This site on a lipocalin-like domain-containing protein from Prevotellaceae mixes acidic and polar side chains with hydrophobic ones across helices, strands and loops. A nanobody has to cover the greasy parts without stranding the polar groups away from water or a partner.

Target: MKRYAWLIAIGCMLLTLAACDWESSDNGNLDGFWQMTDVDTLATGGHENVKEQALTWSFQGCILEVRQATHKGTPIYIFKFSHEGDVLKTFNPYLNNRDMEDPLVEDVKDIEPFGFSALSQQFKVLKLTGSRLILQSPTLRLTFRKY

Starting nanobody: QVQLQESGGGLVMTGGSLRLSCAVSGRTSLVYQVAWFRQAPGKEREFVSGMRLFSGSTYSADSVKDRFTISRDKTKNTVYLQMNSLKPEDTAVYYCAAATIPGLDLALSPSNASYWGQGTQVTVSS

Predicted structure:
Amino acid sequence: MKRYAWLIAIGCMLLTLAACDWESSDNGNLDGFWQMTDVDTLATGGHENVKEQALTWSFQGCILEVRQATHKGTPIYIFKFSHEGDVLKTFNPYLNNRDMEDPLVEDVKDIEPFGFSALSQQFKVLKLTGSRLILQSPTLRLTFRKY
Amino acid sequence: QVQLQESGGGLVMTGGSLRLSCAVSGRTSLVYQVAWFRQAPGKEREFVSGMRLFSGSTYSADSVKDRFTISRDKTKNTVYLQMNSLKPEDTAVYYCAAATIPGLDLALSPSNASYWGQGTQVTVSS
């Protein structure tokens, strides 16, 4: 009874969080808050430490929340995502702003500061542990620590 | 959504000085670099001097590195270009540019800029 009640509660919560067609609520090590620490530019070998910007990616259910954690008034963006094997896909970003009725993001420049180069983006998962996440887009390698 | 506003341009004699200002507004905490570019008539826009805002490191083109200094005032969200020992060859429209994509380098290409100001004219006369 306790196990089935727990599974039912998780299933219901995920259905209310997402307009997606999946049943799984557990993303394993991916779930939780990740702070971006480093960005490497693949074409040039360039490197930037981004810890001071306090950029966080947070995964729960089928939603990715992206924000700047220590700065008031900065935007919060919500993405849908899927994670299958070593591929992470992100898509359909919107601005989390109820006064504007949560508008869809139409300009990639709005989300570029958080490590995106497209409104729909595929990342290769190079590393995923309980404490480390490394994602690679066509142009960037993003390094995170668990927050 | 970053806005850039240049000011401080004008007419100056050879050997004179000017200080350009670039006021940065909007989502300023997501700006990684600010740089100055210039475009003389009939020429392509070229990099002048840039600053990585979080490390404070600076870089200037060889043609100006001994005469121009980039700096900033964090409290005013303003980046400055101090231009000394001005030459007629420095005559151009000067543009402020901002990069909001981490890892890109404005010195490598103007196409790495996410936002541009409207420009301010600098004219150096004999």
């Amino acid at each position: 009874m306790k196990r089935y009640a727990w599974l039912i509660a998780i299933g219901c919560m995920l259905l209310t969080l997402a307009a997606c067609d999946w049943e799984s609520s557990d993303n394993g090590n991916l779930d939780g808050f990740w702070q971006m620490t480093d960005v490497d530019t693949l074409a040039t070998g360039g490197h930037e430490n981004v810890k001071e910007q306090a950029l966080t990616w947070s995964f729960q259910g089928c939603i990715l929340e992206v924000r700047q954690a220590t700065h008031k008034g900065t935007p919060i963006y919500i993405f849908k995502f899927s994670h299958e094997g070593d591929v992470l896909k992100t898509f359909n970003p919107y601005l989390n702003n109820r006064d504007m009725e949560d508008p869809l993001v139409e300009d990639v420049k709005d989300i570029e500061p958080f490590g995106f180069s497209a409104l729909s983006q595929q990342f290769k998962v190079l590393k995923l542990t309980g404490s480390r996440l490394i994602l690679q887009s066509p142009t960037l390698r993003l390094t995170f620590r668990k927050y | 959504q970053v806005q850039l506003q240049e000011s401080g341009g004008g007419l100056v004699m050879t050997g004179g000085s000017l200080r350009l200002s670039c006021a940065v507004s909007g989502r300023t905490s997501l700006v990684y670099q600010v740089a100055w570019f210039r475009q003389a008539p009939g020429k392509e826009r070229e990099f002048v001097s840039g600053m990585r805002l979080f490390s404070g490191s600076t870089y200037s083109a060889d043609s100006v590195k001994d005469r121009f200094t980039i700096s900033r005032d964090k409290t005013k969200n303003t980046v400055y270009l101090q231009m000394n020992s001005l030459k007629p060859e420095d005559t151009a429209v000067y543009y402020c540019a901002a990069a909001t994509i981490p890892g890109l380098d404005l010195a490598l290409s103007p196409s790495n800029a996410s936002y541009w100001g409207q420009g301010t004219q600098v004219t150096v006369s004999s």

Every structure and outcome here reflects a prediction model's view of the interface rather than a lab measurement. Numbering is sequential along each chain, not by an antibody scheme. Each design is compared with the working design, the best so far, which at first has no reliably modelled binding position.

## Design 1: T100L

T100L in CDR3 makes the nanobody a poorer predicted binder. It trades a small polar side chain for a greasy one, but neither version docks convincingly, so contacts cannot say why. The edit is dropped.

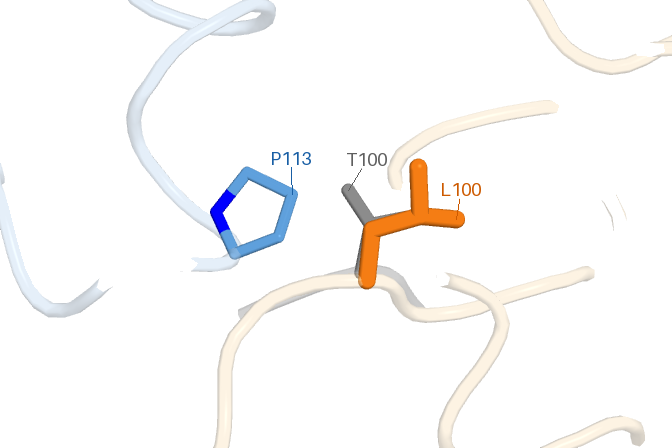
T100L near target P113, with the old side chain gray, the new one orange and target residues blue. Each close-up shows one of several predicted models, with close polar atoms joined by dashes; the discussion ignores those that don't recur across predictions.

## Design 2: F54Q and T100W

With F54Q in CDR2 and T100W in CDR3, predicted association is disfavored. Placement stays uncertain, and neither the new amide nor the bulky ring can be singled out. Both are discarded.

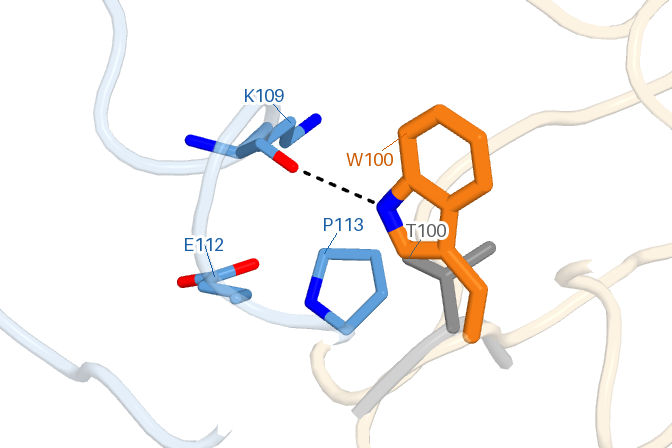
T100W beside target K109, E112 and P113.

## Design 3: F54S

With F54S, the modelled hold tightens. The nanobody now settles into a defined position, with S54 hydrogen-bonding to the backbone of target N49. A hydroxyl probably suits this polar patch better than a bare phenyl ring. The edit stays.

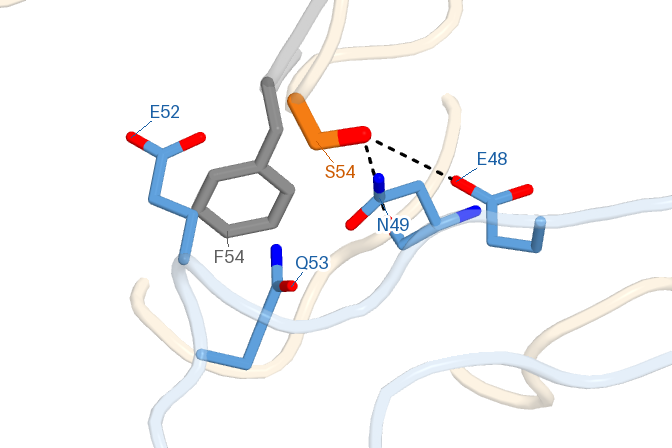
F54S with target E48, N49, E52 and Q53.

## Design 4: R52K and N112Y

Together, R52K in CDR2 and N112Y in CDR3 appear to disfavor predicted binding. R52 forms a salt bridge with target E48, whereas K52 only grazes target H47. Y112 brushes target T44, where N112 has no lasting contact. The lost bridge may matter in this setting, but the edits are not separated. Neither is kept.

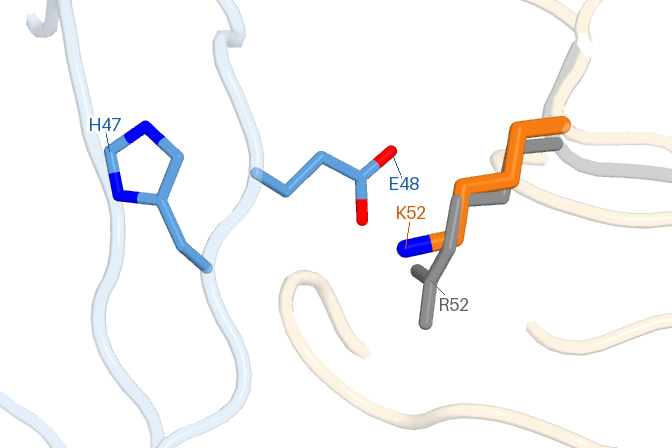
R52K near target H47 and E48.

## Design 5: Y32H

Y32H in CDR1 gives a much poorer predicted binder. Y32 lies against target E48, V50, Q53 and P113 and hydrogen-bonds to the P113 backbone. With histidine, the docking becomes unreliable, perhaps because the smaller ring cannot supply both that surface and that reach. Tyrosine stays.

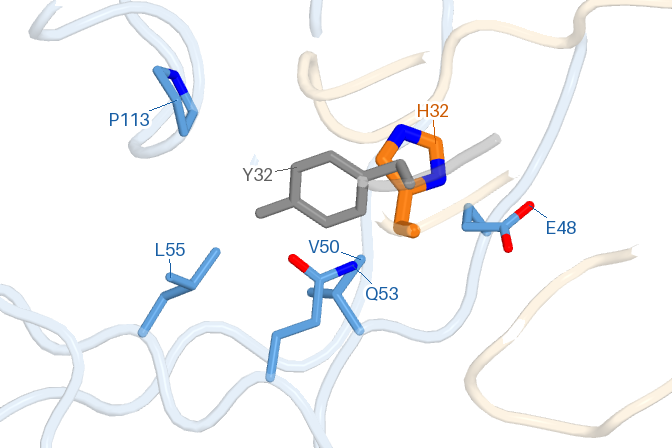
Y32H among target E48, V50, Q53, L55 and P113.

## Design 6: L30K and Y32N

For the nanobody carrying L30K and Y32N, computed association is strongly disfavored. Besides removing the tyrosine ring, this puts a charge in place of the CDR1 leucine that nestles against target Q68, P113 and F114. No clear binding position survives, and either edit could be responsible. Both are dropped.

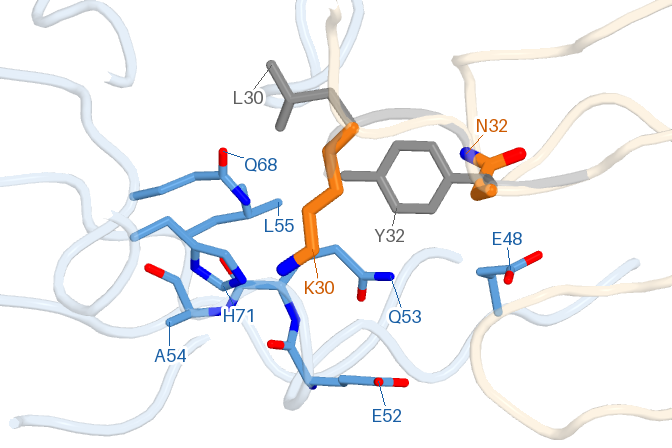
Y32N and L30K laid onto the earlier design's pose, near target Q53, L55 and Q68.

## Design 7: A99S

With A99S in CDR3, the predicted grip tightens. Neither residue touches the target consistently, so contacts do not explain the gain, though an effect on loop shape is possible. S99 joins the working design.

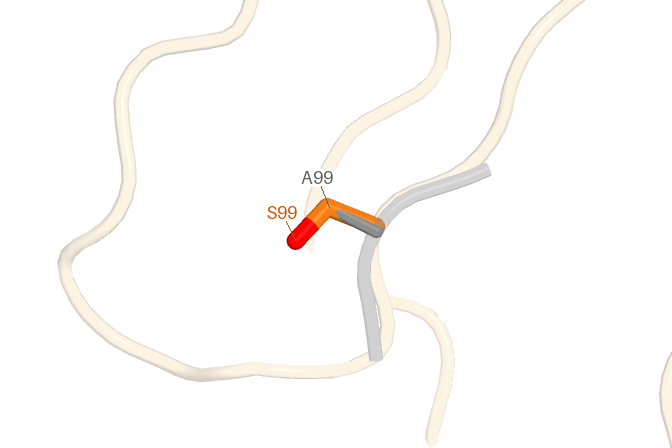
A99S, with no target residue close enough to draw.

## Design 8: S29A and L108N

S29A in CDR1 and L108N in CDR3 together appear to disfavor modelled binding sharply. S29 hydrogen-bonds to target Q68 through both backbone and side chain and rests against target H71, while L108 covers target T44. Removing the hydroxyl and the hydrophobic contact at once leaves the placement uncertain. Neither edit is kept.

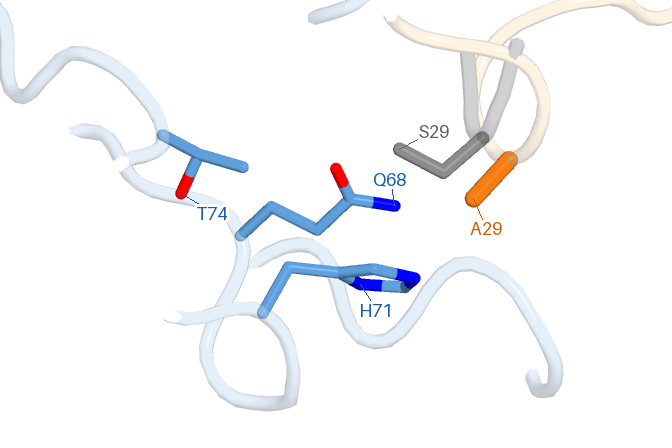
S29A with target Q68, H71 and T74.

## Design 9: L30N

L30N makes the nanobody a far poorer predicted binder. Leucine's packing against target Q68, P113 and F114 gives way to an ill-defined complex. A short polar amide is probably a bad match for the proline and phenylalanine rings, and the edit is dropped.

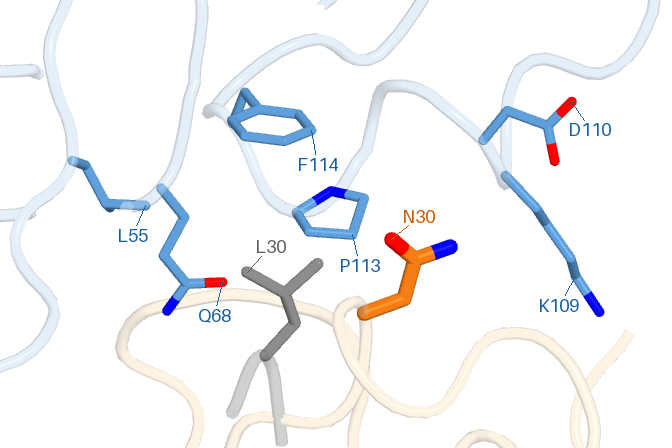
L30N near target Q68, P113 and F114.

## Design 10: L30Q

With L30Q, predicted association is strongly disfavored. The same leucine contacts are at stake, and the longer amide also fails to dock reliably, which suggests that polarity matters more than length. L30 stays.

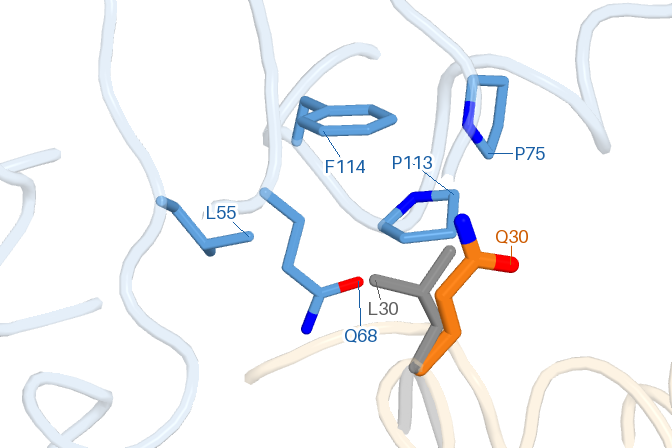
L30Q near target Q68, P75, P113 and F114.

## Design 11: S54Y

With S54Y, the computed hold tightens. S54 by now only skims target E48, N49, E52 and Q53, whereas tyrosine lies against E52 and Q53 and hydrogen-bonds to target Q68. Binder L30 also gains target P75, while binder Y32 loses E48.

Since the original phenylalanine fares worse than serine, a ring alone seems insufficient. Tyrosine offers both packing surface and a hydroxyl, and it is carried forward.

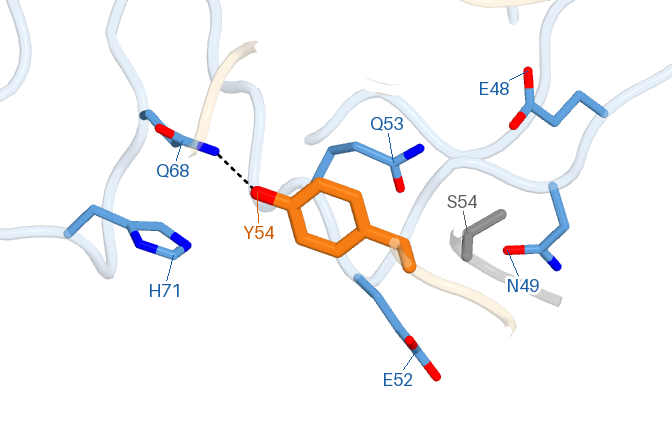
S54Y with target E52, Q53 and Q68.

## Design 12: R52K and N112Y

On the current working design, R52K with N112Y appears to favor predicted binding. The salt bridge from R52 to target E48 becomes a glancing contact, and neither residue at binder position 112 engages the target steadily, so contacts do not explain it. The same pair loses in design 4, before S99 and Y54 arrive, so its effect seems to depend on background. Both edits are kept.

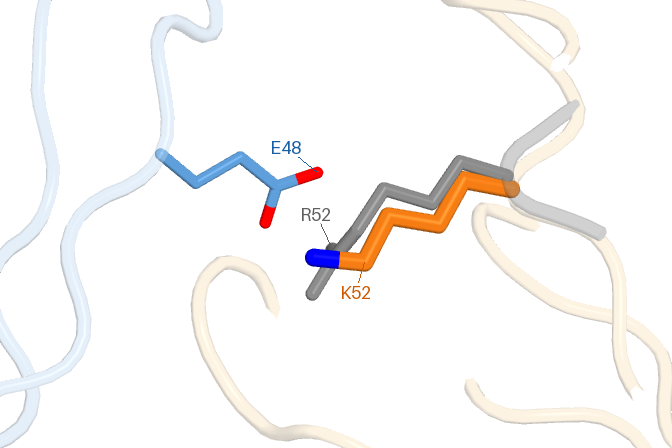
R52K beside target E48.

## Design 13: Y54S and P102I

Y54S with P102I in CDR3 yields a much poorer predicted binder. Serine gives up the packing and the hydrogen bond to target Q68. I102 keeps proline's contact with target V39 but exchanges target P113 for V50. Binder G103 also loses its backbone hydrogen bond to target E48, and binder L108 leaves target T44.

Design 11 suggests that losing tyrosine accounts for some of this, and removing the rigid proline may also unsettle CDR3. Both edits are discarded.

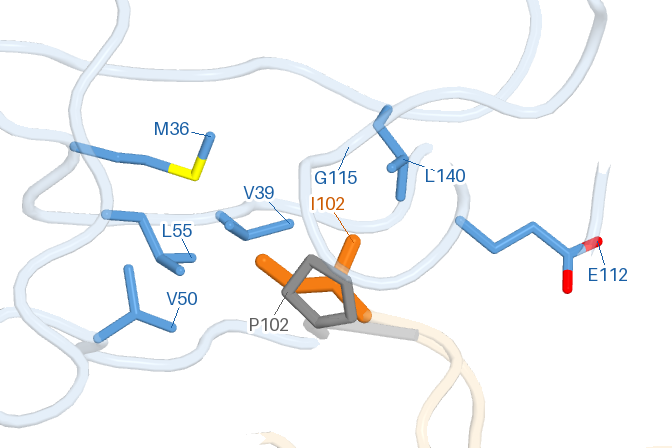
P102I among target M36, V39, V50 and L55.

## Design 14: S29L

For S29L, modelled association is heavily disfavored. Leucine touches target T74 but forfeits serine's hydrogen bonds to target Q68 and its contact with H71. Binder K52 gains a salt bridge to target E48, while binder G103 loses its bond there. Position 29 seems to need a small hydrogen-bonding residue, so serine stays.

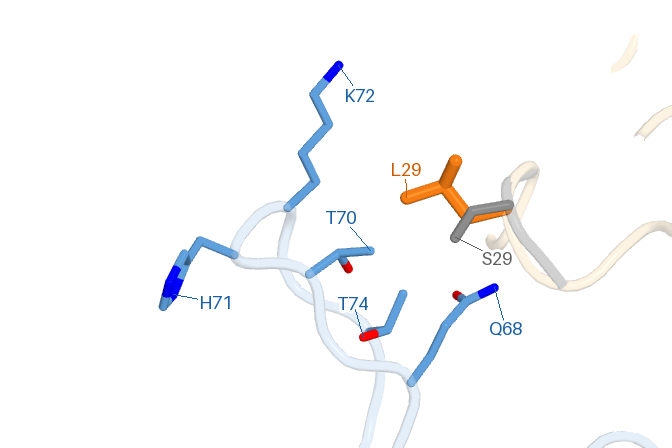
S29L near target Q68, H71 and T74.

## Design 15: R27P and Y112T

With R27P in CDR1 and Y112T, the predicted hold tightens. R27's packing with target P75 and hydrogen bond to Y77 disappear, and neither new residue makes a lasting contact. Elsewhere, binder Q1 gains a hydrogen bond to target D107, and K52 lies along target E48 in a salt bridge. Binder P102 loses target V39, and G103 loses its bond to E48.

The gain may come from an indirect shift in fit, which cannot be assigned to either edit. Both are kept.

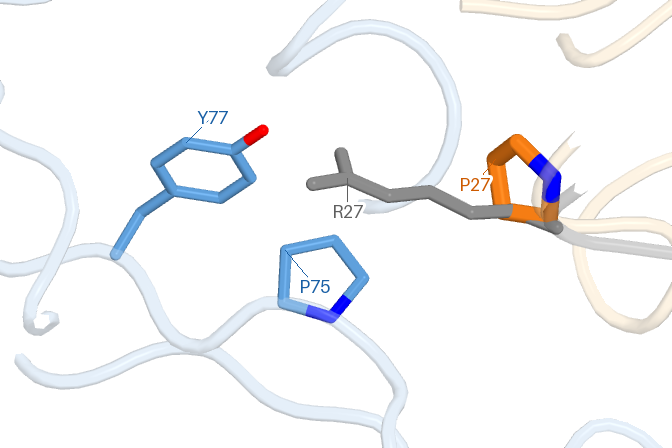
R27P near target P75 and Y77.

## What the target wants

Design 15 is the best overall, carrying R27P, R52K, F54Y, A99S and N112T. It is predicted to bind far better than the start, with a confidently modelled interface.

Final nanobody: QVQLQESGGGLVMTGGSLRLSCAVSGPTSLVYQVAWFRQAPGKEREFVSGMKLYSGSTYSADSVKDRFTISRDKTKNTVYLQMNSLKPEDTAVYYCAASTIPGLDLALSPSTASYWGQGTQVTVSS

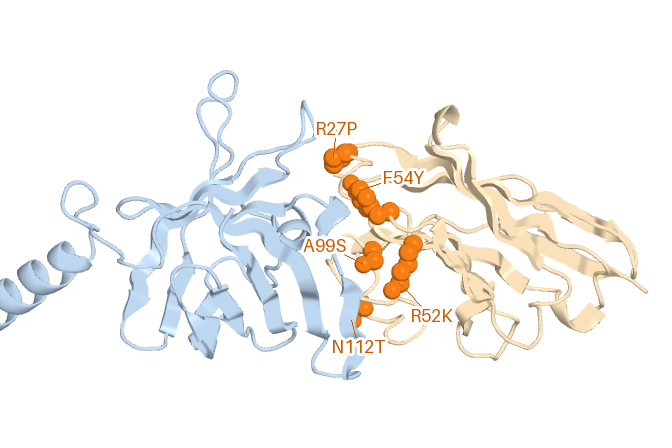
The final complex, with the target pale blue, the binder pale orange and side chains that differ from the start as orange spheres.

The predictions most clearly favor three CDR1 side chains: small, polar S29 for target Q68, hydrophobic L30 against target P75, P113 and F114, and aromatic Y32 reaching the P113 backbone. In CDR2 they favor Y54, which covers target E52 and Q53 and also bonds to Q68, with a positive residue at binder position 52 facing target E48.

CDR3 contributes hydrophobic contacts whose individual worth is untested: I101 with target E112, P102 with target M36, L55, P113 and G115, and L108 with target T44. Binder Q1, G103 and S114 add hydrogen bonds, and Y115 rests against target K109.

The predictions argue against polar residues at binder position 30, greasy bulk at 29, and replacing the tyrosine at 32 or 54 with something smaller.